A methionine lies at the centre of this site, on a strand flanked by further strands and several loops. The target is a fibulin C-terminal Ig-like domain-containing protein from Euteleostomi, and the binder is a nanobody of 126 residues. Nothing here is measured experimentally: all structures and effects on binding are computed predictions.

Target sequence: MDSRPCRHMPKTISFHYLPLPSNLKTPITLFRMATASAPGRPGPNSLRFGIVGGNSRGHFVMQRSDRQTGELILVQTLEGPQTLEVDVDMSEYLDRSFQANHVSKVTIFVSPYDF

Starting nanobody: QVQLVESGGGLVQAGGSLRLSCAVSGRTSSIFLVGWFRQAPGKEREFVATIVWSNGTALYADSVKGRFTISRDTAKNMVFLQMNSLKIEDTALYYCAVLRSPNFNDFRDEEEYDYWGQGTQVTVSS

Numbering runs sequentially along each chain, without an antibody scheme. At the start, the nanobody's CDR3 loop lies along target strands carrying Phe49, Ile51 and Val61 to Arg64. CDR2 meets target Pro27 and Val75, while CDR1 reaches Gly58 and Val61. Every substitution is in the nanobody, and each trial is compared with the working design, the best one so far.

## Trial 1: Leu33 and Leu59

Could L33F in CDR1, with L59R in CDR2, weaken the interaction? Yes, the predicted loss is large. Leu33 grazes target Val61 and Leu59 rests on target Pro27, but the variant cannot be placed reliably. A bulkier ring or a charge may fit these nonpolar spots poorly, though the trial cannot separate them.

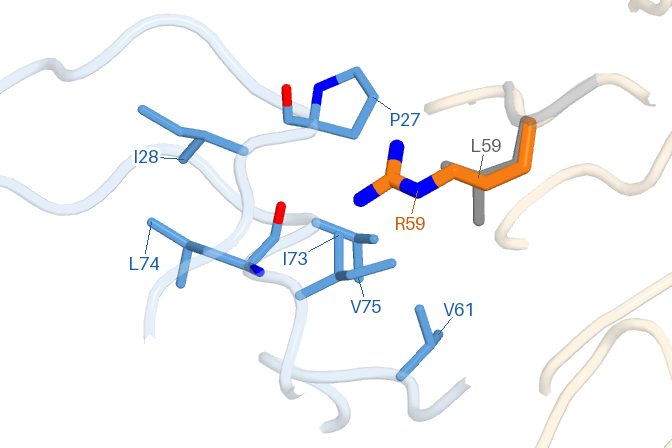
L59R, laid onto the earlier pose near target Pro27 and Val75, with the old side chain gray, the new one orange and target residues blue. Throughout, dashed lines are the polar contacts of just the one model drawn; the description keeps to bonds found in a majority of the models.

## Trial 2: Val52

It is a basic question, but what does V52L in CDR2 do to affinity? It sharply reduces predicted affinity. The nanobody's Val52 sits against target Val75, and with leucine no dependable pose emerges. Both side chains are hydrophobic, so the difficulty is probably leucine's length or different branching.

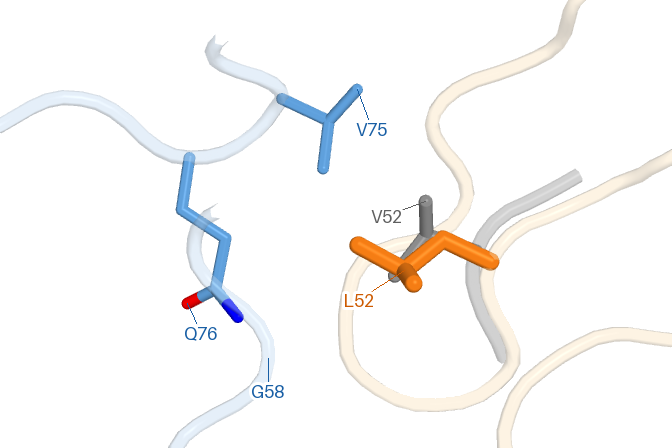
V52L near target Gly58, Val75 and Gln76.

## Trial 3: Asn55

Consider N55L in CDR2. Does it raise, lower or preserve binding? It lowers predicted binding greatly. The nanobody's Asn55 hydrogen-bonds to the backbone of target Val75, whereas leucine only leans on Val75 and Gln76. Nonpolar contact seems a poor replacement for a hydrogen bond to this loop.

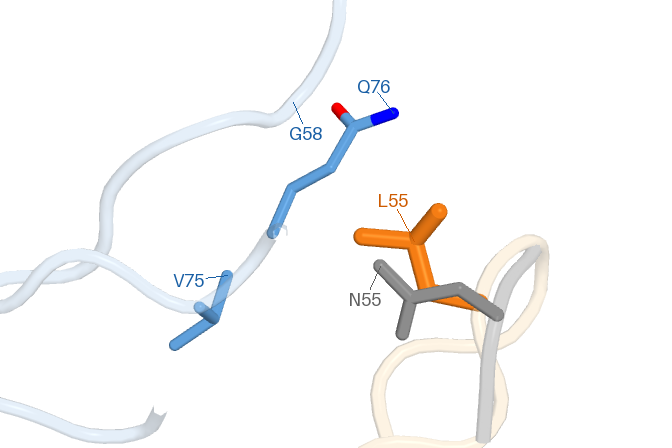
N55L near target Val75 and Gln76.

## Trial 4: Asp109

Briefly, how does D109T in CDR3 affect binding? It improves predicted binding and joins the working design. Asp109 only brushes target Arg64, and threonine makes no lasting contact. The nanobody's Asn55 gains a hydrogen bond to target Gln76, but the local contacts do not explain the improvement.

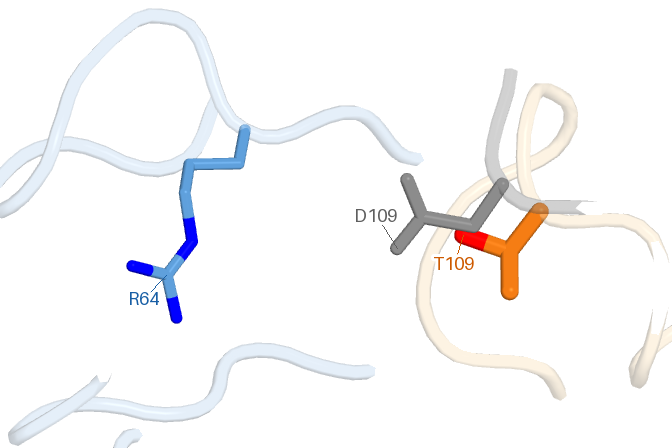
D109T near target Arg64.

## Trial 5: Leu33 and Ser54

Would you class L33Q in CDR1, with S54R in CDR2, as enhancing, reducing or neutral for affinity? Strongly reducing, by prediction. Leu33 lightly touches target Val61, Ser54 has no steady partner, and the variant's placement is uncertain. Either a polar group near the valine or arginine's bulk and charge could be responsible.

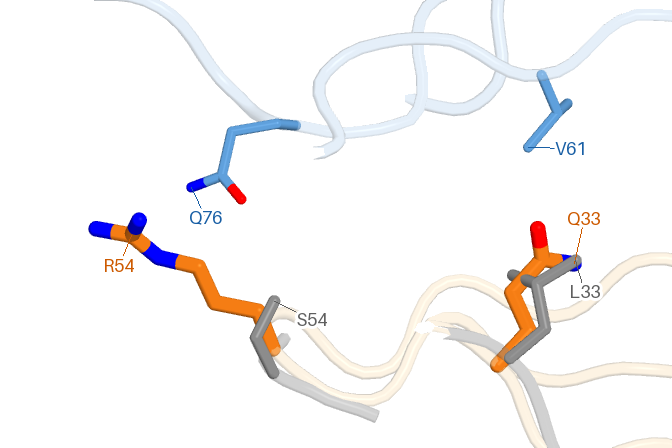
S54R and L33Q, laid onto the earlier pose near target Val61 and Gln76.

## Trial 6: Pro102 and Arg108

Could P102G and R108F, both in CDR3, weaken the interaction? Yes, probably by a wide margin, the model predicts. Pro102 rests on target Asn55 and hydrogen-bonds to it through its own backbone, while Arg108 bonds to the backbone of target Arg64. The variant finds no convincing pose. Glycine may loosen the loop, and phenylalanine's ring cannot replace arginine's hydrogen bond.

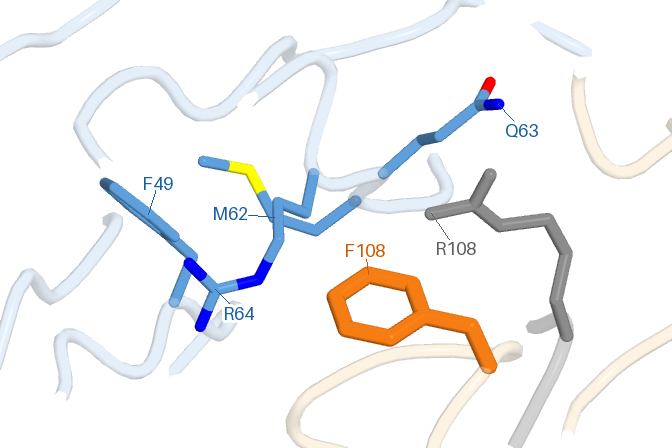
R108F near target Gln63 and Arg64.

## Trial 7: Thr57 and Asn105

What do T57Y in CDR2 and N105S in CDR3 do to affinity? They reduce predicted affinity. Ser105 keeps asparagine's contact with target Phe49 and adds backbone hydrogen bonds with Phe49 and Gln63. Tyr57 still touches target Thr26 and Val75, but loses threonine's contact with Pro27 and its bond to the Val75 backbone.

The nanobody's Val52 and Asn55 also let go of Val75, and Pro102 loses its bond to target Asn55. The large ring may displace CDR2, although neither substitution is tested alone.

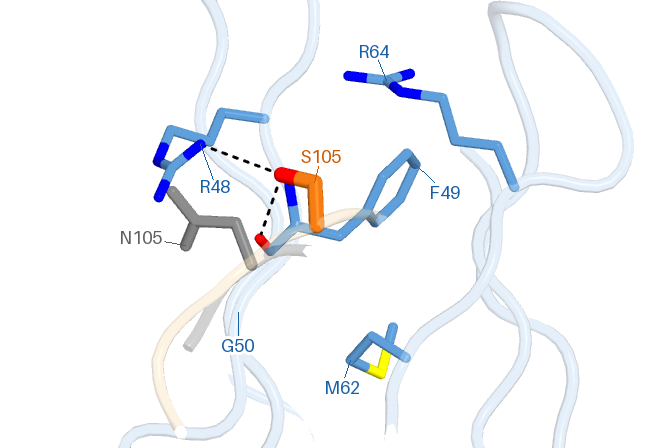
N105S near target Phe49, Gly50 and Met62.

## Trial 8: Phe32

Consider F32Q in CDR1. Does binding rise, fall or hold? It is predicted to fall. Phe32 covers target Gly58 and Val61, whereas glutamine only skims target Asn55 and Gly58. The nanobody's Asn55 also loses its bond to Gln76, and Phe104 leaves target Met62. Glycine has no side chain, so it likely offers a flat surface that suits a ring.

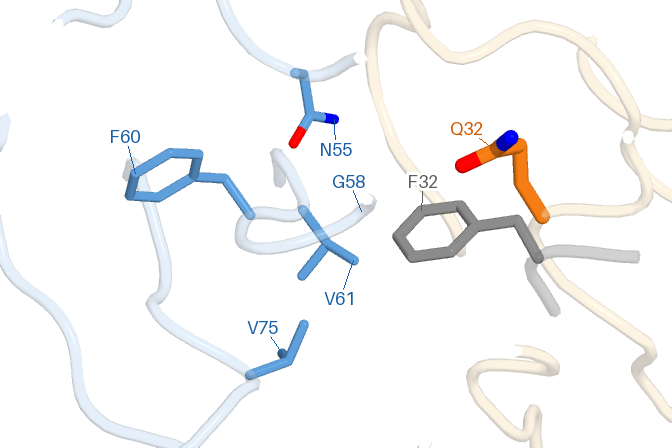
F32Q near target Asn55, Gly58 and Val61.

## Trial 9: Leu33 and Asn55

In brief, what about L33F in CDR1 with N55R in CDR2? The pair severely impairs predicted binding. Leu33 grazes target Val61, and the nanobody's Asn55 bonds to Gln76 and the Val75 backbone, but the variant has no trustworthy pose. L33F also appears in the first trial, which casts suspicion on it without isolating it.

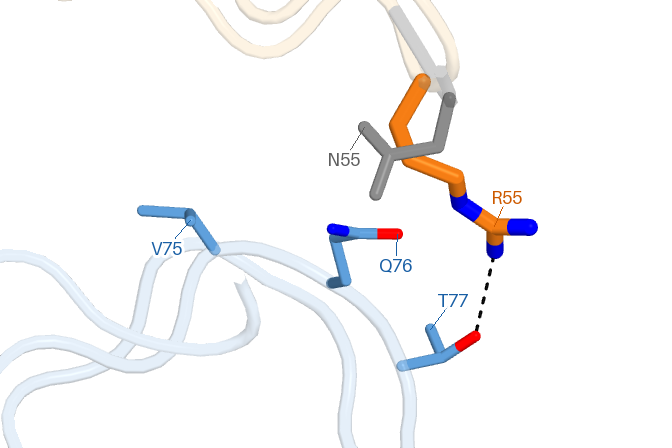
N55R near target Val75, Gln76 and Thr77.

## Trial 10: Phe104 and Phe107

Are F104T and F107Y in CDR3 enhancing, reducing or neutral? Together they enhance predicted affinity, and both enter the working design. Thr104 keeps the backbone pairing with target Ile51 but gives up phenylalanine's contacts with Val61 and Met62. Tyr107 loses side-on contact with Met62, yet still pairs with its backbone, touches Val61 and Gln63, and adds a hydrogen bond to Gln63.

That bond plausibly helps, since tyrosine offers both a ring and a hydroxyl, but the credit belongs to the pair. The gain comes despite nanobody Asn55 releasing Gln76 and Asn103 leaving target Val52.

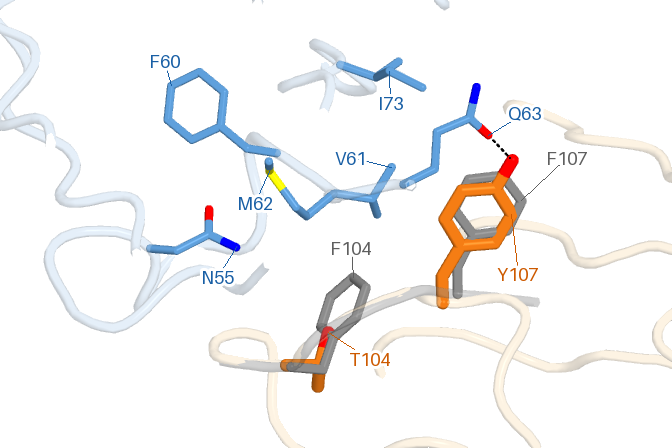
F107Y and F104T near target Val61, Met62 and Gln63.

## Trial 11: Ser54 and Asn105

Could S54L in CDR2, with N105L in CDR3, weaken the interaction? Yes, a steep drop is predicted. Ser54 brushes target Gln76, and leucine there finds no steady partner. Leu105 settles against target Phe49, where asparagine only skirts Phe49, Gly50 and Met62. The contacts explain little, though leaving hydrophobic side chains exposed may be costly.

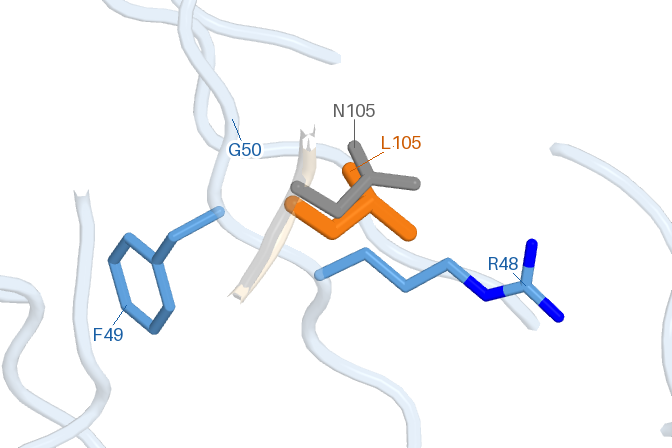
N105L near target Arg48, Phe49 and Gly50.

## Trial 12: Asn55

What does N55H in CDR2 do to affinity? It leaves predicted affinity about the same, so asparagine stays. Histidine gives up the bond to the target's Val75 backbone, but lies against Gln76 and hydrogen-bonds to it. Compared with leucine, this suggests that the position needs a polar bond to the loop and can change partners.

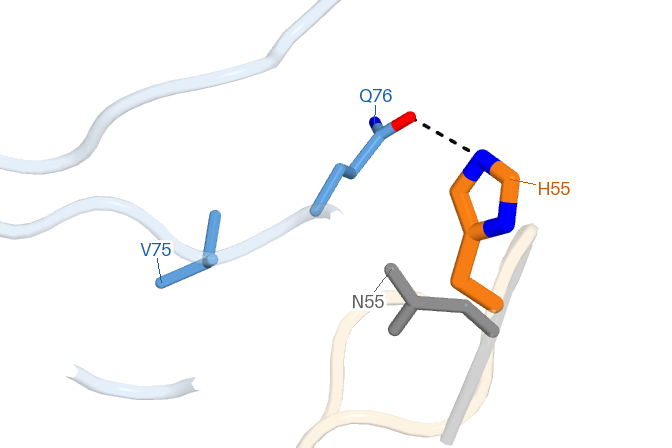
N55H near target Val75 and Gln76.

## Trial 13: Phe32 and Pro102

Consider F32T in CDR1 with P102Q in CDR3. Is binding raised, lowered or preserved? It is lowered drastically in the prediction. Thr32 loses the ring's hold on target Gly58 and Val61. Gln102 still touches target Asn55, bonding through its side chain instead of its backbone.

CDR2 gains bonds to target Arg57 and Gln76, but nanobody Asn55 releases Val75, Thr57 leaves Pro27, and Thr104 no longer pairs with Ile51. As with F32Q, removing the ring may unsettle the interface, though P102Q could contribute.

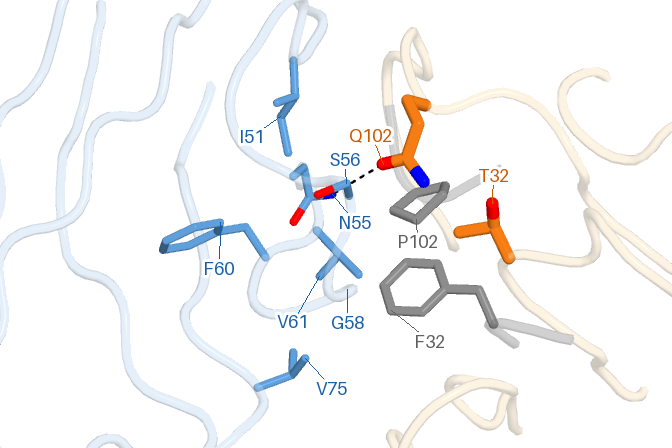
P102Q and F32T near target Asn55, Gly58 and Val61.

## Trial 14: Asn105

Briefly, how does N105I in CDR3 affect binding? It impairs predicted binding. Isoleucine turns asparagine's glancing contact with target Phe49 into a firmer one, and Pro102 gains contact with target Ser56. These additions do not explain the loss. Perhaps a branched, nonpolar side chain fits poorly beside the strand's polar backbone.

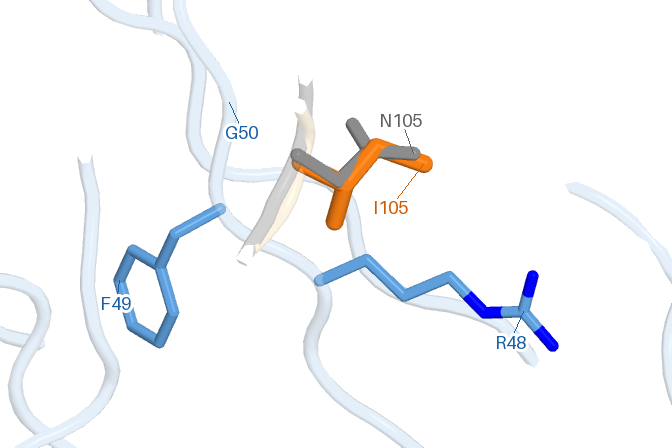
N105I near target Phe49 and Gly50.

## Trial 15: Asp106

How would you categorise D106G in CDR3: enhancing, reducing or neutral? It reduces predicted affinity. Asp106 lies against target Gln63 and hydrogen-bonds to the Arg64 backbone, while glycine pairs with the Met62 backbone instead. Tyr107 and Arg108 lose their existing hydrogen bonds and turn their backbones to Gln63. Aspartate probably holds this stretch in register.

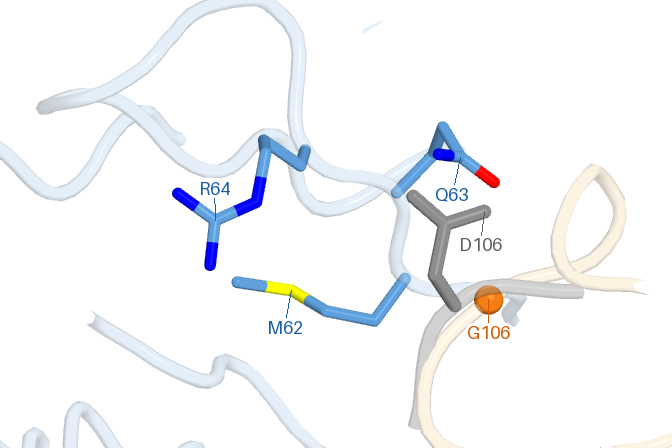
D106G near target Met62, Gln63 and Arg64.

## Trial 16: Thr104

Could T104M in CDR3 weaken the interaction? That is unlikely: it is predicted to strengthen it, and the working design takes the methionine. Met104 keeps the backbone pairing with target Ile51 and reaches Val61, which threonine does not. Leu33 also closes on Val61, Asn103 regains target Val52, and Asn105 bonds to the Phe49 backbone. A long, flexible, nonpolar side chain seems to fill this space better than threonine.

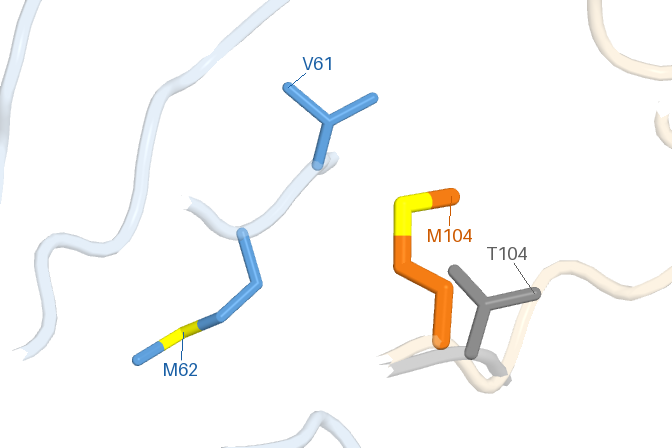
T104M near target Val61 and Met62.

## Trial 17: Asn55 and Pro102

What do N55R in CDR2 and P102K in CDR3 do to affinity? Predicted affinity hardly moves, and neither is kept. Like histidine, Arg55 trades the target's Val75 backbone for contact and a hydrogen bond with Gln76. Lys102 preserves proline's contact and backbone bond with target Asn55, and also reaches Gly58. Arginine's acceptance here points further toward L33F in trial 9, although the surrounding sequence differs.

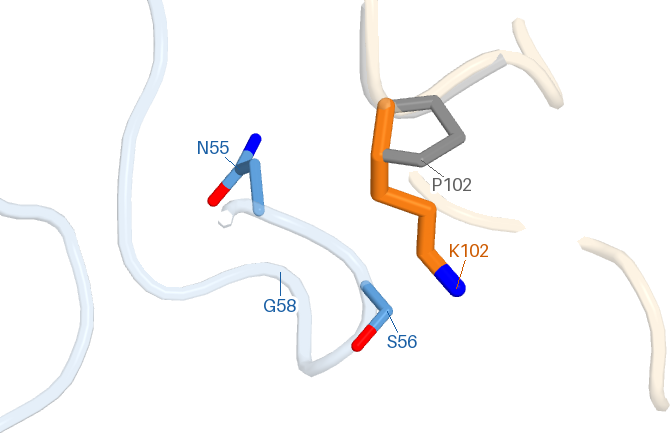
P102K near target Asn55, Ser56 and Gly58.

## Trial 18: Thr109

Consider T109D, which restores the original CDR3 residue. Does it raise, lower or preserve binding? It roughly preserves predicted binding, and threonine stays. Neither residue touches the target steadily, so the earlier gain from D109T may depend on the sequence at that stage or reflect variation between predictions.

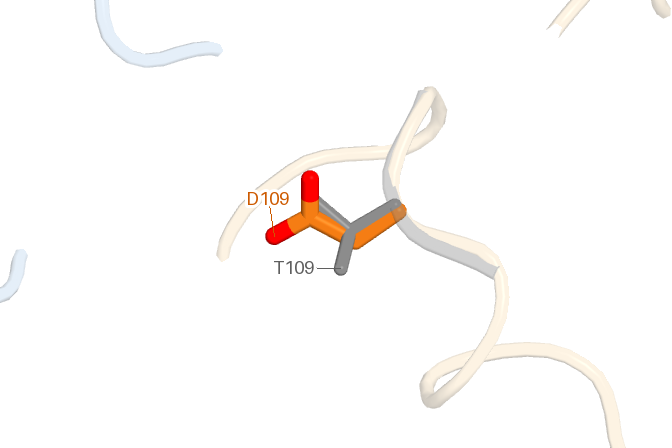
T109D, with no target residue close enough to be drawn.

## The final design

The best design overall comes from trial 16 and carries F104M, F107Y and D109T. Its predicted binding is far better than the start's, and its interface is modelled with confidence.

Final nanobody: QVQLVESGGGLVQAGGSLRLSCAVSGRTSSIFLVGWFRQAPGKEREFVATIVWSNGTALYADSVKGRFTISRDTAKNMVFLQMNSLKIEDTALYYCAVLRSPNMNDYRTEEEYDYWGQGTQVTVSS

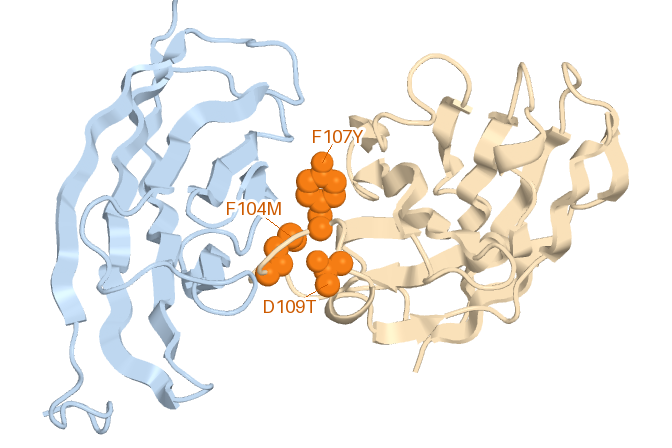
The final complex, with the target pale blue, the nanobody pale orange and side chains that differ from the start as orange spheres.

## What this target wants

The predictions favor a CDR3 that hydrogen-bonds along the target's exposed backbone: nanobody position 104 to Ile51, Asn105 to Phe49, position 107 to Met62, and Asp106 and Arg108 to Arg64. They also favor nonpolar cover for target Val61, supplied by nanobody Phe32, Leu33, Met104 and Tyr107, with the tyrosine bonding to Gln63 as well.

In CDR2, the predictions favor compact Val52 and Thr57 against target Val75, and retain Leu59 on Pro27. Nanobody position 55 appears to need a polar side chain that bonds to Val75 or Gln76. Position 102 does best in variants that keep its backbone bond to target Asn55, while position 109 shows no firm preference.

The clearest things to avoid in the nanobody, each predicted to cost binding on its own, are leucine at 52 or 55, glutamine at 32, isoleucine at 105 and glycine at 106. Changes at 33, 54, 57, 59 and 108 fare badly too, but are only seen in pairs, so those warnings are less certain.